Nanobody variants against sporulation protein YpjB

A binder at this site had to cover a mostly helical surface where aliphatic and aromatic side chains lay among small, polar and charged ones. The chemical problem was to bury nonpolar surface without leaving polar groups cut off from both water and a partner. The target was sporulation protein YpjB from Kroppenstedtia, possibly one domain of it, and the binder was a 117-residue nanobody.

Target sequence: MRWMVGLWVVLFWLGGSGWSWAAGGESVESWSQQAERVDRLVREGKGEEAREELSKLARSFSEGDFSDVHLSVEGIGALSGTLVELDRELVRVMTHPQKLKEASERMRLAFDALAHPSQPLWQGYVSRMGNDIREMERGIKKDHPETVLSGAEELKAHFRQIEPALWVSRNPETAGAVQSYVYSLERQAGKKPVPWVPLQSALEQWEHMIRPSILGKGEGALAITDEGPDWRMPALTVSGVLLFALGYVGWRKYRSERHEVVTPGRR

Starting nanobody: EVQLVESGGGLVQPGRSLTLSCAASGSISYLTLFGWYRQAPGKQRELVAAILGTLTVYADSVKGRFTISRDNAKNSIYLQMNSLRPEDTALYYCARFRYYFDGKDYWGQGTQVTVSS

Computed backbone of the complex, before any changes:
Amino acid sequence: MRWMVGLWVVLFWLGGSGWSWAAGGESVESWSQQAERVDRLVREGKGEEAREELSKLARSFSEGDFSDVHLSVEGIGALSGTLVELDRELVRVMTHPQKLKEASERMRLAFDALAHPSQPLWQGYVSRMGNDIREMERGIKKDHPETVLSGAEELKAHFRQIEPALWVSRNPETAGAVQSYVYSLERQAGKKPVPWVPLQSALEQWEHMIRPSILGKGEGALAITDEGPDWRMPALTVSGVLLFALGYVGWRKYRSERHEVVTPGRR
Amino acid sequence: EVQLVESGGGLVQPGRSLTLSCAASGSISYLTLFGWYRQAPGKQRELVAAILGTLTVYADSVKGRFTISRDNAKNSIYLQMNSLRPEDTALYYCARFRYYFDGKDYWGQGTQVTVSS
């Protein structure tokens, strides 16, 4: 009798709290669950149903209330972009199943990042990117340019899957700097001859600068950024540092807001 | 290709209101993200407001005073600026944000807003 009364009080309190989570109309959790449903339908080969659910998600998102969510305009753009990209892949006359699954996963990871900022699914890719960096380092040690290029291509592929989620999860300066790092490594690894010394210097920045920035440990990799007049100056500054480390471009001219099934559990 | 043309800037007294307009050309959808930026002399360009469908974002300095809206039938984006202050003086730009890899943001030429006695 006495424990049954205690159980009723506890359930009443927990029930009230649970309802506040569900009471939000256009909640980020609802969008994340809907994105997961779309991804599941894509992976099951149910393209028509996936497109119907995607249309509902896109409308709900475009009508949503973000008053309780800290999200940059670049993050909003990244989220809307994943919706547009997936819709485009779903309506292609000649659908490529792998491209469709990749677009679906990018969308799922981005909406998950919005709903789960403390433990987003995209963080599971960080260890894979670290492995790609180590593969490139091994390639340099063995004087194997094909191993270096393969590692850089894998790094870019892993990064591309989390790139929208990173724009959601980090400030634009950080996300832009990571993007510049990854694409610079892939570009340098494709040169003939491979620029070994600059490339090794850039790879050494992974553990001290880039990985902490991806994981949200502040602006350490960007300490040289952004007292400048616009957002492009931080990107140029980080690109300039990376290119200087790679022995290039910045001294000559400047180029004139940062679901088969790949999940964090698999890493 | 998208072209953006701003209008509605001018000289106004503190506490008054002003409406900026941005006419967009080209194909746009309800998932197209538009924004208003401003740049005061000697300062960095800063986001003022953005809109995607009915989803809106505002800078803290303008929240509660400014309202962004869009009229899809006219391909137009608006910024209603109420309770204007001298610190709102700037060149105001309309922008269309690219999907994260599309190459270019699209910017208008800007319209000057001056708030002074």
């Amino acid at each position: 009798m006495r424990w049954m009364v205690g159980l009723w009080v506890v359930l009443f309190w927990l029930g009230g709290s649970g309802w506040s989570w569900a009471a939000g109309g256009e909640s980020v959790e609802s969008w994340s669950q809907q994105a997961e449903r779309v991804d599941r339908l894509v992976r099951e080969g149910k393209g028509e149903e996936a497109r119907e659910e995607l249309s509902k998600l896109a409308r709900s998102f475009s009508e949503g209330d973000f008053s309780d969510v800290h999200l940059s305009v670049e993050g909003i753009g990244a989220l809307s972009g994943t919706l547009v990209e997936l819709d485009r892949e779903l309506v292609r006359v000649m659908t490529h199943p792998q491209k469709l699954k990749e677009a679906s996963e990018r969308m799922r990871l981005a909406f998950d990042a919005l709903a789960h900022p403390s433990q987003p699914l995209w963080q599971g890719y960080v260890s894979r990117m670290g492995n790609d960096i180590r593969e490139m380092e091994r390639g340099i040690k063995k004087d194997h340019p094909e191993t270096v290029l393969s590692g850089a291509e894998e790094l870019k592929a892993h990064f591309r899957q989390i790139e929208p989620a990173l724009w959601v999860s980090r400030n634009p300066e950080t996300a832009g700097a990571v993007q510049s790092y990854v694409y610079s490594l892939e570009r340098q690894a494709g040169k003939k001859p491979v620029p070994w010394v600059p490339l090794q210097s850039a790879l050494e920045q992974w553990e001290h600068m880039i990985r902490p920035s991806i994981l949200g440990k502040g602006e350490g990799a960007l300490a040289i950024t952004d007292e400048g007049p616009d957002w492009r100056m931080p990107a140029l500054t980080v690109s300039g540092v990376l290119l200087f480390a790679l022995g290039y471009v910045g001294w000559r001219k400047y180029r004139s807001e940062r679901h088969e099934v790949v999940t964090p559990g698999r890493r | 290709e998208v072209q953006l043309v701003e209008s509605g800037g001018g000289l106004v007294q503190p506490g008054r209101s002003l409406t900026l307009s941005c006419a967009a050309s080209g194909s746009i959808s309800y998932l197209t993200l538009f924004g208003w930026y401003r740049q005061a002399p000697g300062k960095q360009r800063e986001l003022v407001a953005a809109i995607l469908g009915t989803l809106t974002v505002y800078a803290d300095s303008v929240k509660g005073r400014f309202t962004i809206s869009r009229d899809n039938a006219k391909n137009s984006i608006y910024l209603q600026m109420n309770s204007l202050r001298p610190e709102d003086t700037a060149l105001y730009y309309c922008a269309r944000f690219r999907y994260y890899f599309d190459g270019k943001d699209y910017w208008g030429q800007g319209t000057q807003v001056t708030v002074s006695s």

All structures and effects described here were computed, and none was measured. Residues were numbered sequentially along each chain, without an antibody numbering scheme. Each mutant was compared with the working design, meaning the best design up to that point.

1. With Leu33Glu in the binder's CDR1, the complex was predicted to be far less stable. Leu33 had rested against Val73 and Ile76 of the target, whereas the mutant could not be placed with confidence. A carboxylate facing those aliphatic side chains would probably lose water and gain no polar partner. Leucine was retained.

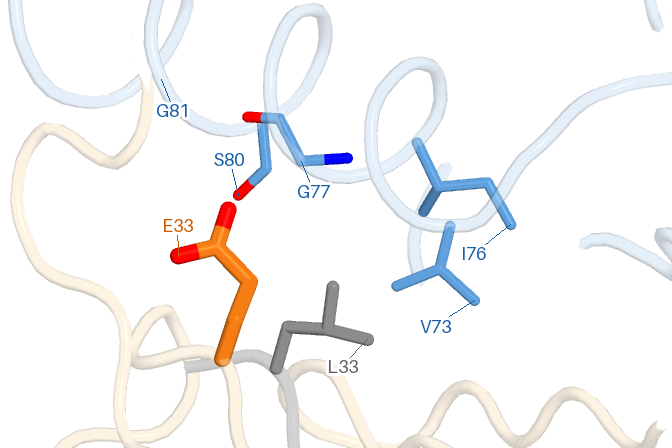
Leu33Glu, with the old side chain in gray, the new one in orange, and target residues including Val73 and Ile76 in blue. Each close-up shows one of several predicted models, with close polar atoms joined by dashes; a bond that most other predictions lack is treated as absent in the text.

2. Introducing Leu55Lys into CDR2 lowered the predicted affinity. Leu55 had touched the target's Phe61, Phe66 and Ile76, and its backbone had formed a hydrogen bond with that of target Ser62. No reliable binding geometry emerged for the mutant, so it was only an inference that a long, charged side chain suited this nonpolar patch poorly. The swap was dropped.

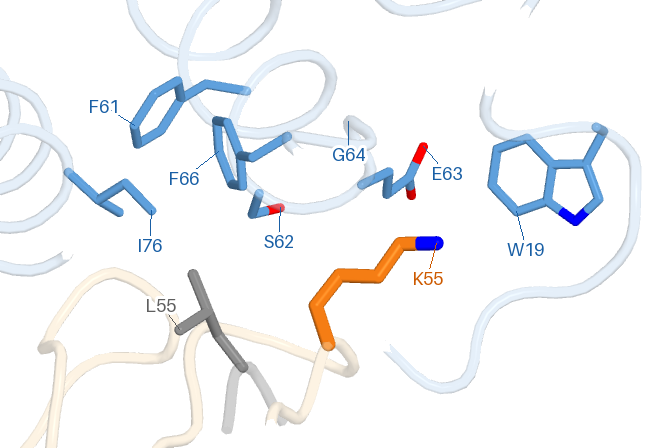
Leu55Lys beside target Phe61, Ser62, Phe66 and Ile76.

3. The modelled interaction between the target and the Val57Leu mutant benefited greatly. Valine at this CDR2 position had reached target Ile76, while leucine reached Val73 as well, suggesting that the extra carbon let it cover the hydrophobic patch more fully. The binder also shifted, bringing its Tyr100 against target Gly81, Thr82 and Glu85 and drawing its Leu52 away from Ile76, so some of the gain may have arisen elsewhere. This mutant became the working design.

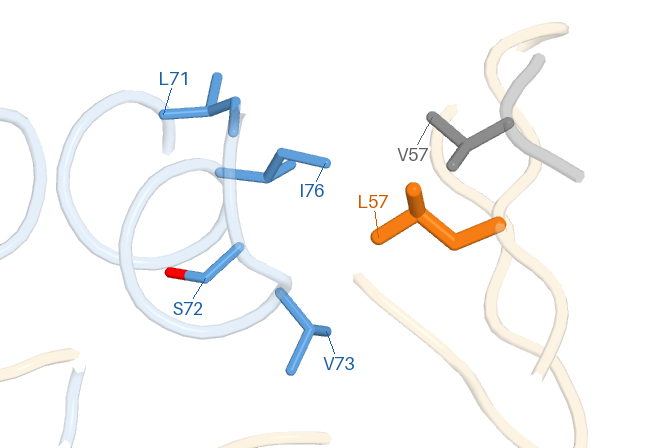
Val57Leu with target Leu71, Ser72, Val73 and Ile76.

4. Judged against the working design, Leu55Gly conferred improved predicted binding. By this stage the binder's Leu55 lay against only Phe66 of the target. Glycine gave up that contact but restored the backbone hydrogen bond to target Ser62. As the binder resettled, its Leu52 met target Ser62, Phe66 and Ile76, although its Tyr100 left Arg106 and its Phe101 left Gly81. Removing the side chain plausibly let CDR2 sit closer, with Leu52 taking over the nonpolar contact. Gly55 was carried forward alongside Leu57.

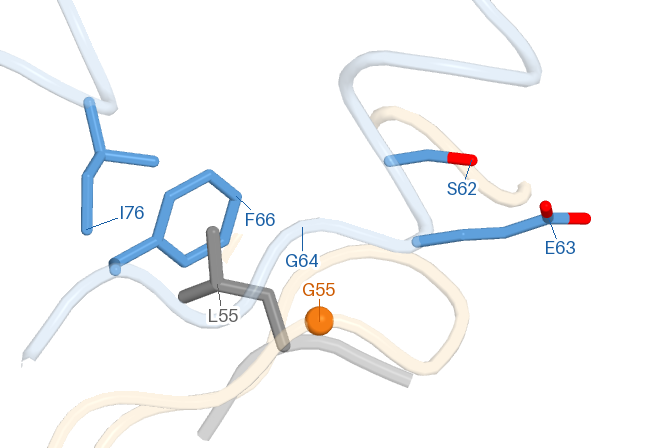
Leu55Gly near target Ser62, Gly64, Phe66 and Ile76.

5. Once the binder acquired Leu31Asn in CDR1 and Phe97Met in CDR3, the complex was expected to be less stable. Leu31 had nestled among target Ala58, Leu83 and Val84, but asparagine merely grazed Ser80. Methionine kept the contact that Phe97 had made with target Val73. In the shifted complex, binder Tyr30 lost target Ala58 and Arg59, while binder Phe101 gained Trp167. Loss of hydrophobic contact in CDR1 was a plausible cause, but neither swap was tested alone. Both were discarded.

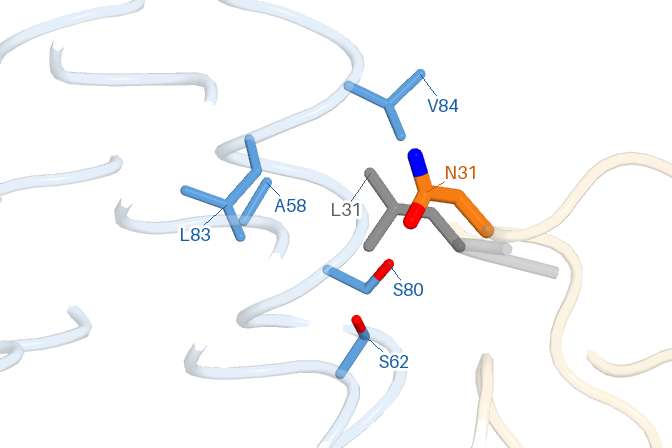
Leu31Asn among target Ala58, Ser80, Leu83 and Val84.

6. Introducing Thr54Arg into CDR2 kept the predicted affinity about the same. Arginine preserved threonine's backbone hydrogen bond with target Ser62 and added a salt bridge to Glu63. The binder moved, with its Tyr100 hydrogen bonding to target Arg106 and its Phe101 touching Gly81. These additions brought no net gain, perhaps because ordering and partly desolvating a flexible, charged side chain cost as much as it returned. Thr54 stayed.

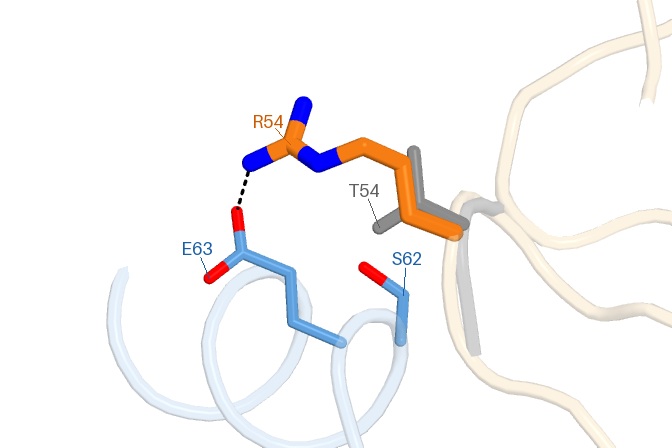
Thr54Arg with target Ser62 and Glu63, the old binder superimposed on the new pose.

7. The computed interaction with the Phe101Tyr mutant was essentially unaffected. Phenylalanine at this CDR3 position had leaned on target Glu85, and tyrosine touched both Glu85 and Gly81. Elsewhere, binder Tyr100 gained a hydrogen bond to target Arg106, and binder Tyr30 lost contact with Arg59. The ring appeared to serve equally well with or without a hydroxyl, and the working design kept Phe101.

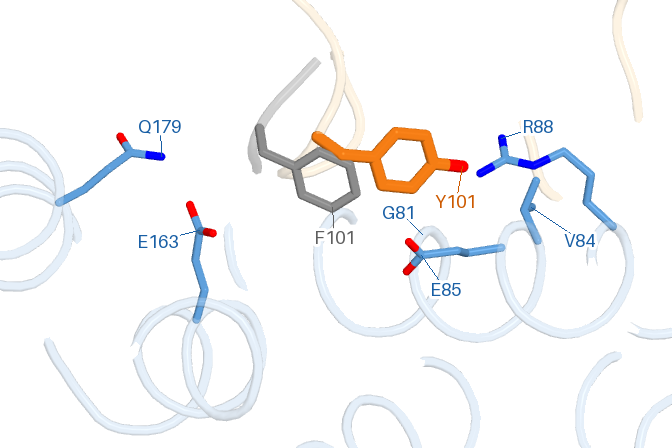
Phe101Tyr near target Gly81, Val84, Glu85 and Arg88.

8. Relative to the working design, Gly55Arg greatly diminished predicted binding. Glycine had joined CDR2 to target Ser62 through a backbone hydrogen bond, and with arginine the binder had no dependable placement. As with lysine earlier, a long cationic side chain probably crowded the loop or brought charge too near target Phe66. Glycine remained.

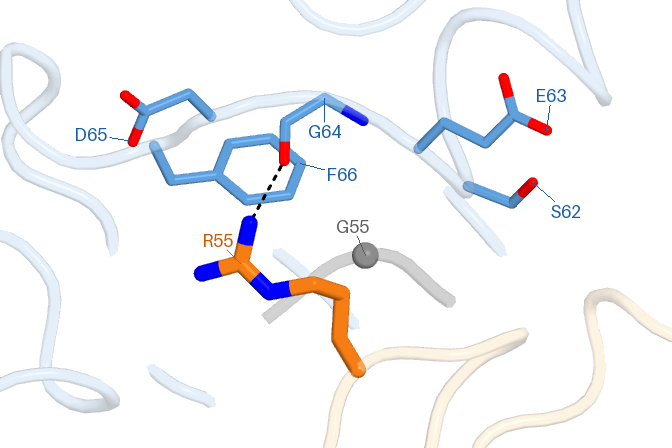
Gly55Arg alongside the target stretch from Ser62 to Phe66.

9. With Asp105Asn in CDR3, the complex was predicted to be about as stable as before. Neither aspartate nor asparagine made a persistent contact with the target, which may explain why removing the charge mattered little. Binder Tyr58 lost a backbone hydrogen bond to target Ser67, and binder Tyr99 lost contact with Ser80, without evident cost. The swap was not kept.

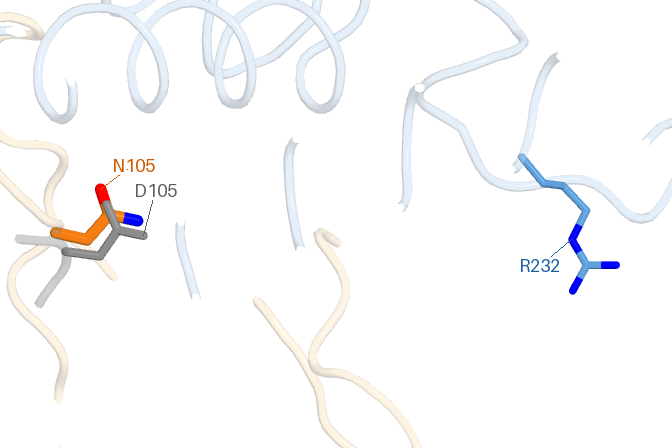
Asp105Asn with target Arg232.

10. Putting Tyr100Ile into CDR3 left the expected affinity roughly unchanged. Tyrosine had lain against target Ala78, Glu163, Pro164 and Trp167, and after a shift of the binder, isoleucine retained all but Pro164. Nonpolar bulk therefore seemed sufficient here, with no particular need for a ring or hydroxyl. Tyr100 was left in place.

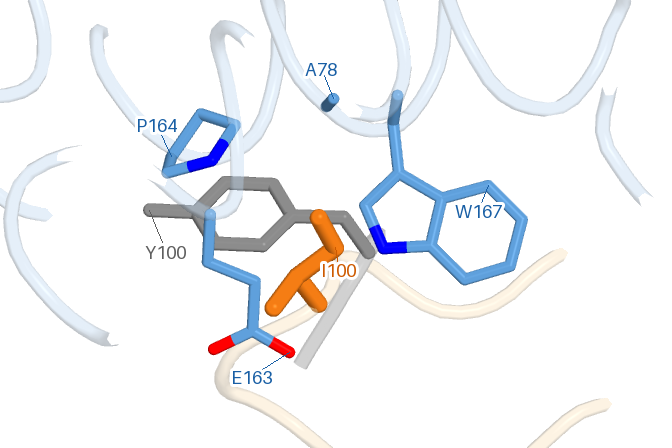
Tyr100Ile with target Ala78, Glu163, Pro164 and Trp167, the old binder overlaid on the new pose.

11. The modelled interaction with the double mutant Thr54Arg and Phe101Tyr was largely unaffected. Binder Arg54 again added a salt bridge with target Glu63 to its backbone bond with Ser62, and Tyr101 again touched target Gly81 as well as Glu85. The hydrogen bond from binder Tyr100 to target Arg106 also reappeared. Swaps that had been neutral separately stayed neutral together despite the added contacts, and neither was adopted.

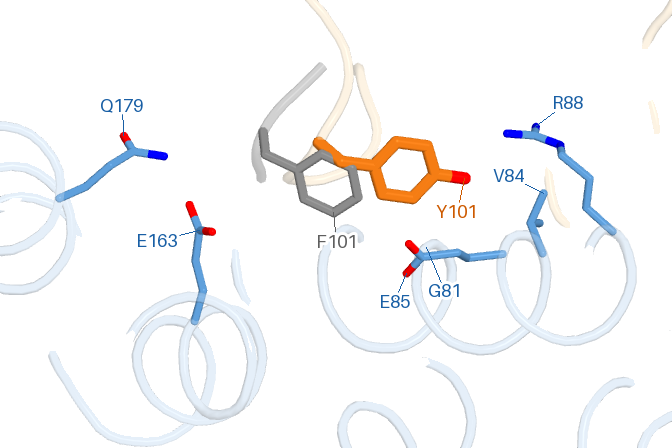
Phe101Tyr in the double mutant, near target Gly81, Glu85 and Arg88.

12. Compared with the working design, Gly55Ile conferred weaker predicted binding. Isoleucine pressed against target Ser62 and Phe66 but lacked glycine's backbone hydrogen bond. The binder shifted, so that its Leu52 lost target Phe66 and Ile76, and its Leu33 also lost Ile76. New contacts from binder Thr54, Tyr100 and Phe101 did not make up the difference. Since isoleucine carries no charge, bulk itself seemed a liability here, probably by holding nearby leucines off the target. Gly55 was retained.

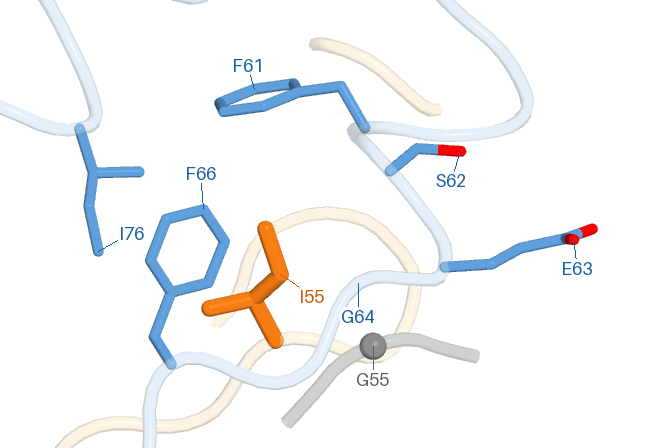
Gly55Ile beside target Phe61, Ser62, Phe66 and Ile76.

13. When the binder acquired Asp105Ser, the computed stability of the complex stayed about the same. Aspartate had no lasting partner, whereas serine formed a hydrogen bond with target Asp230, and a shift brought binder Phe101 onto target Gly81. A peripheral hydrogen bond may simply have replaced one to water. The working design was unchanged.

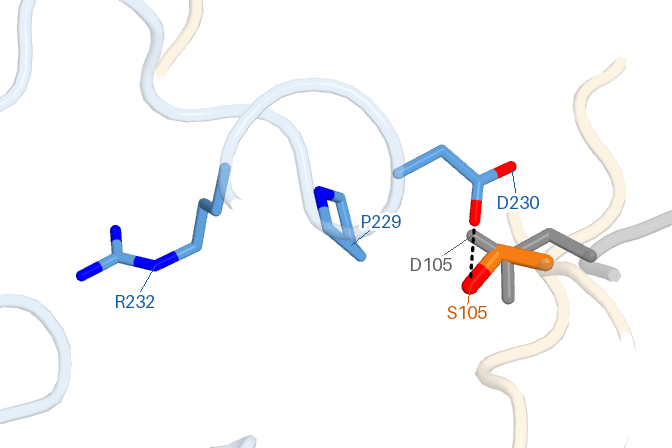
Asp105Ser near target Pro229, Asp230 and Arg232.

14. Introducing Asp105Lys kept the predicted affinity near its previous level. Lysine only brushed target Glu74, where aspartate had held no steady contact. Binder Phe101 gained target Gly81, Thr82 and Pro164, while binder Tyr30, Tyr99 and Tyr100 lost Arg59, Ser80 and Pro164, respectively. Tolerance of even a charge reversal suggested that position 105 contributed little, and aspartate stayed.

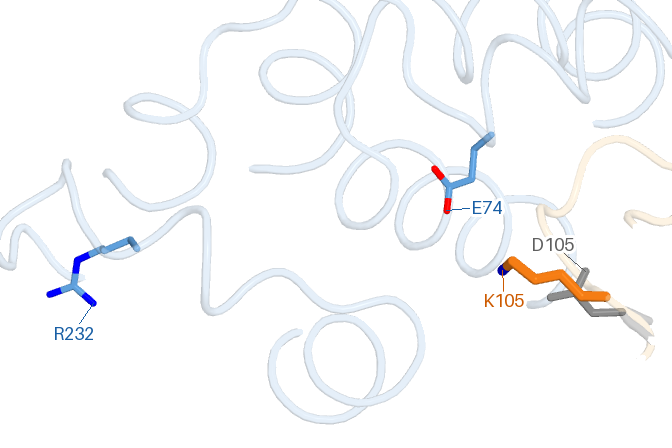
Asp105Lys with target Glu74 and Arg232.

15. With Phe97His and Arg98Gly together in CDR3, the predicted interaction benefited. Histidine sat against target Val73 as phenylalanine had, and neither arginine nor glycine at position 98 engaged the target consistently. The binder shifted and its Phe101 gained target Gly81, but that contact had also appeared in neutral mutants, so the contacts did not explain the improvement. A change in loop shape or flexibility was possible, and neither swap could be credited alone. Both were carried forward.

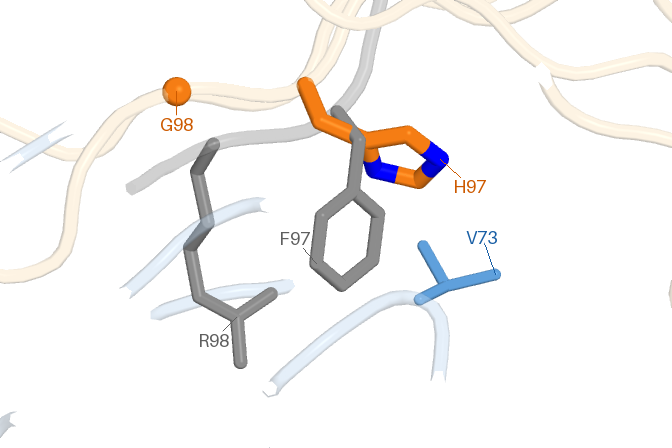
Phe97His and Arg98Gly with target Val73, the old binder superimposed on the new pose.

The best design overall combined Leu55Gly, Val57Leu, Phe97His and Arg98Gly. It was predicted to bind far better than the starting nanobody, and its interface was modelled with confidence.

Final nanobody: EVQLVESGGGLVQPGRSLTLSCAASGSISYLTLFGWYRQAPGKQRELVAAILGTGTLYADSVKGRFTISRDNAKNSIYLQMNSLRPEDTALYYCARHGYYFDGKDYWGQGTQVTVSS

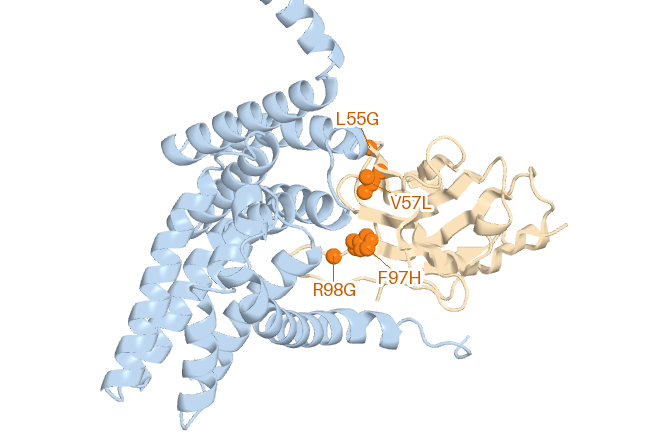
The whole final complex, with the target in pale blue, the binder in pale orange, and side chains that differ from the start as orange spheres.

The predictions favored a binder that covered the target's Phe61, Phe66, Val73 and Ile76 with aliphatic side chains. Binder Leu33, Leu52 and Leu57 did this, joined by framework Leu47, with leucine much preferred to valine at 57. Glycine was favored at 55, within a stretch of CDR2 whose backbone formed hydrogen bonds to target Ser62, Gly64, Phe66 and Ser67. In CDR1, Leu31 covered target Ala58, Leu83 and Val84, with Tyr30 beside it.

In CDR3, the predictions favored His97 and Gly98 as a pair, while binder positions 99 to 101 laid bulky side chains around target Gly81. Isoleucine was tolerated at 100 and tyrosine at 101. A salt bridge from position 54 and changes of charge at 105 offered no clear predicted gain. The changes to avoid were a negative charge at 33, bulky or positively charged side chains at 55, and the combination of Leu31Asn with Phe97Met.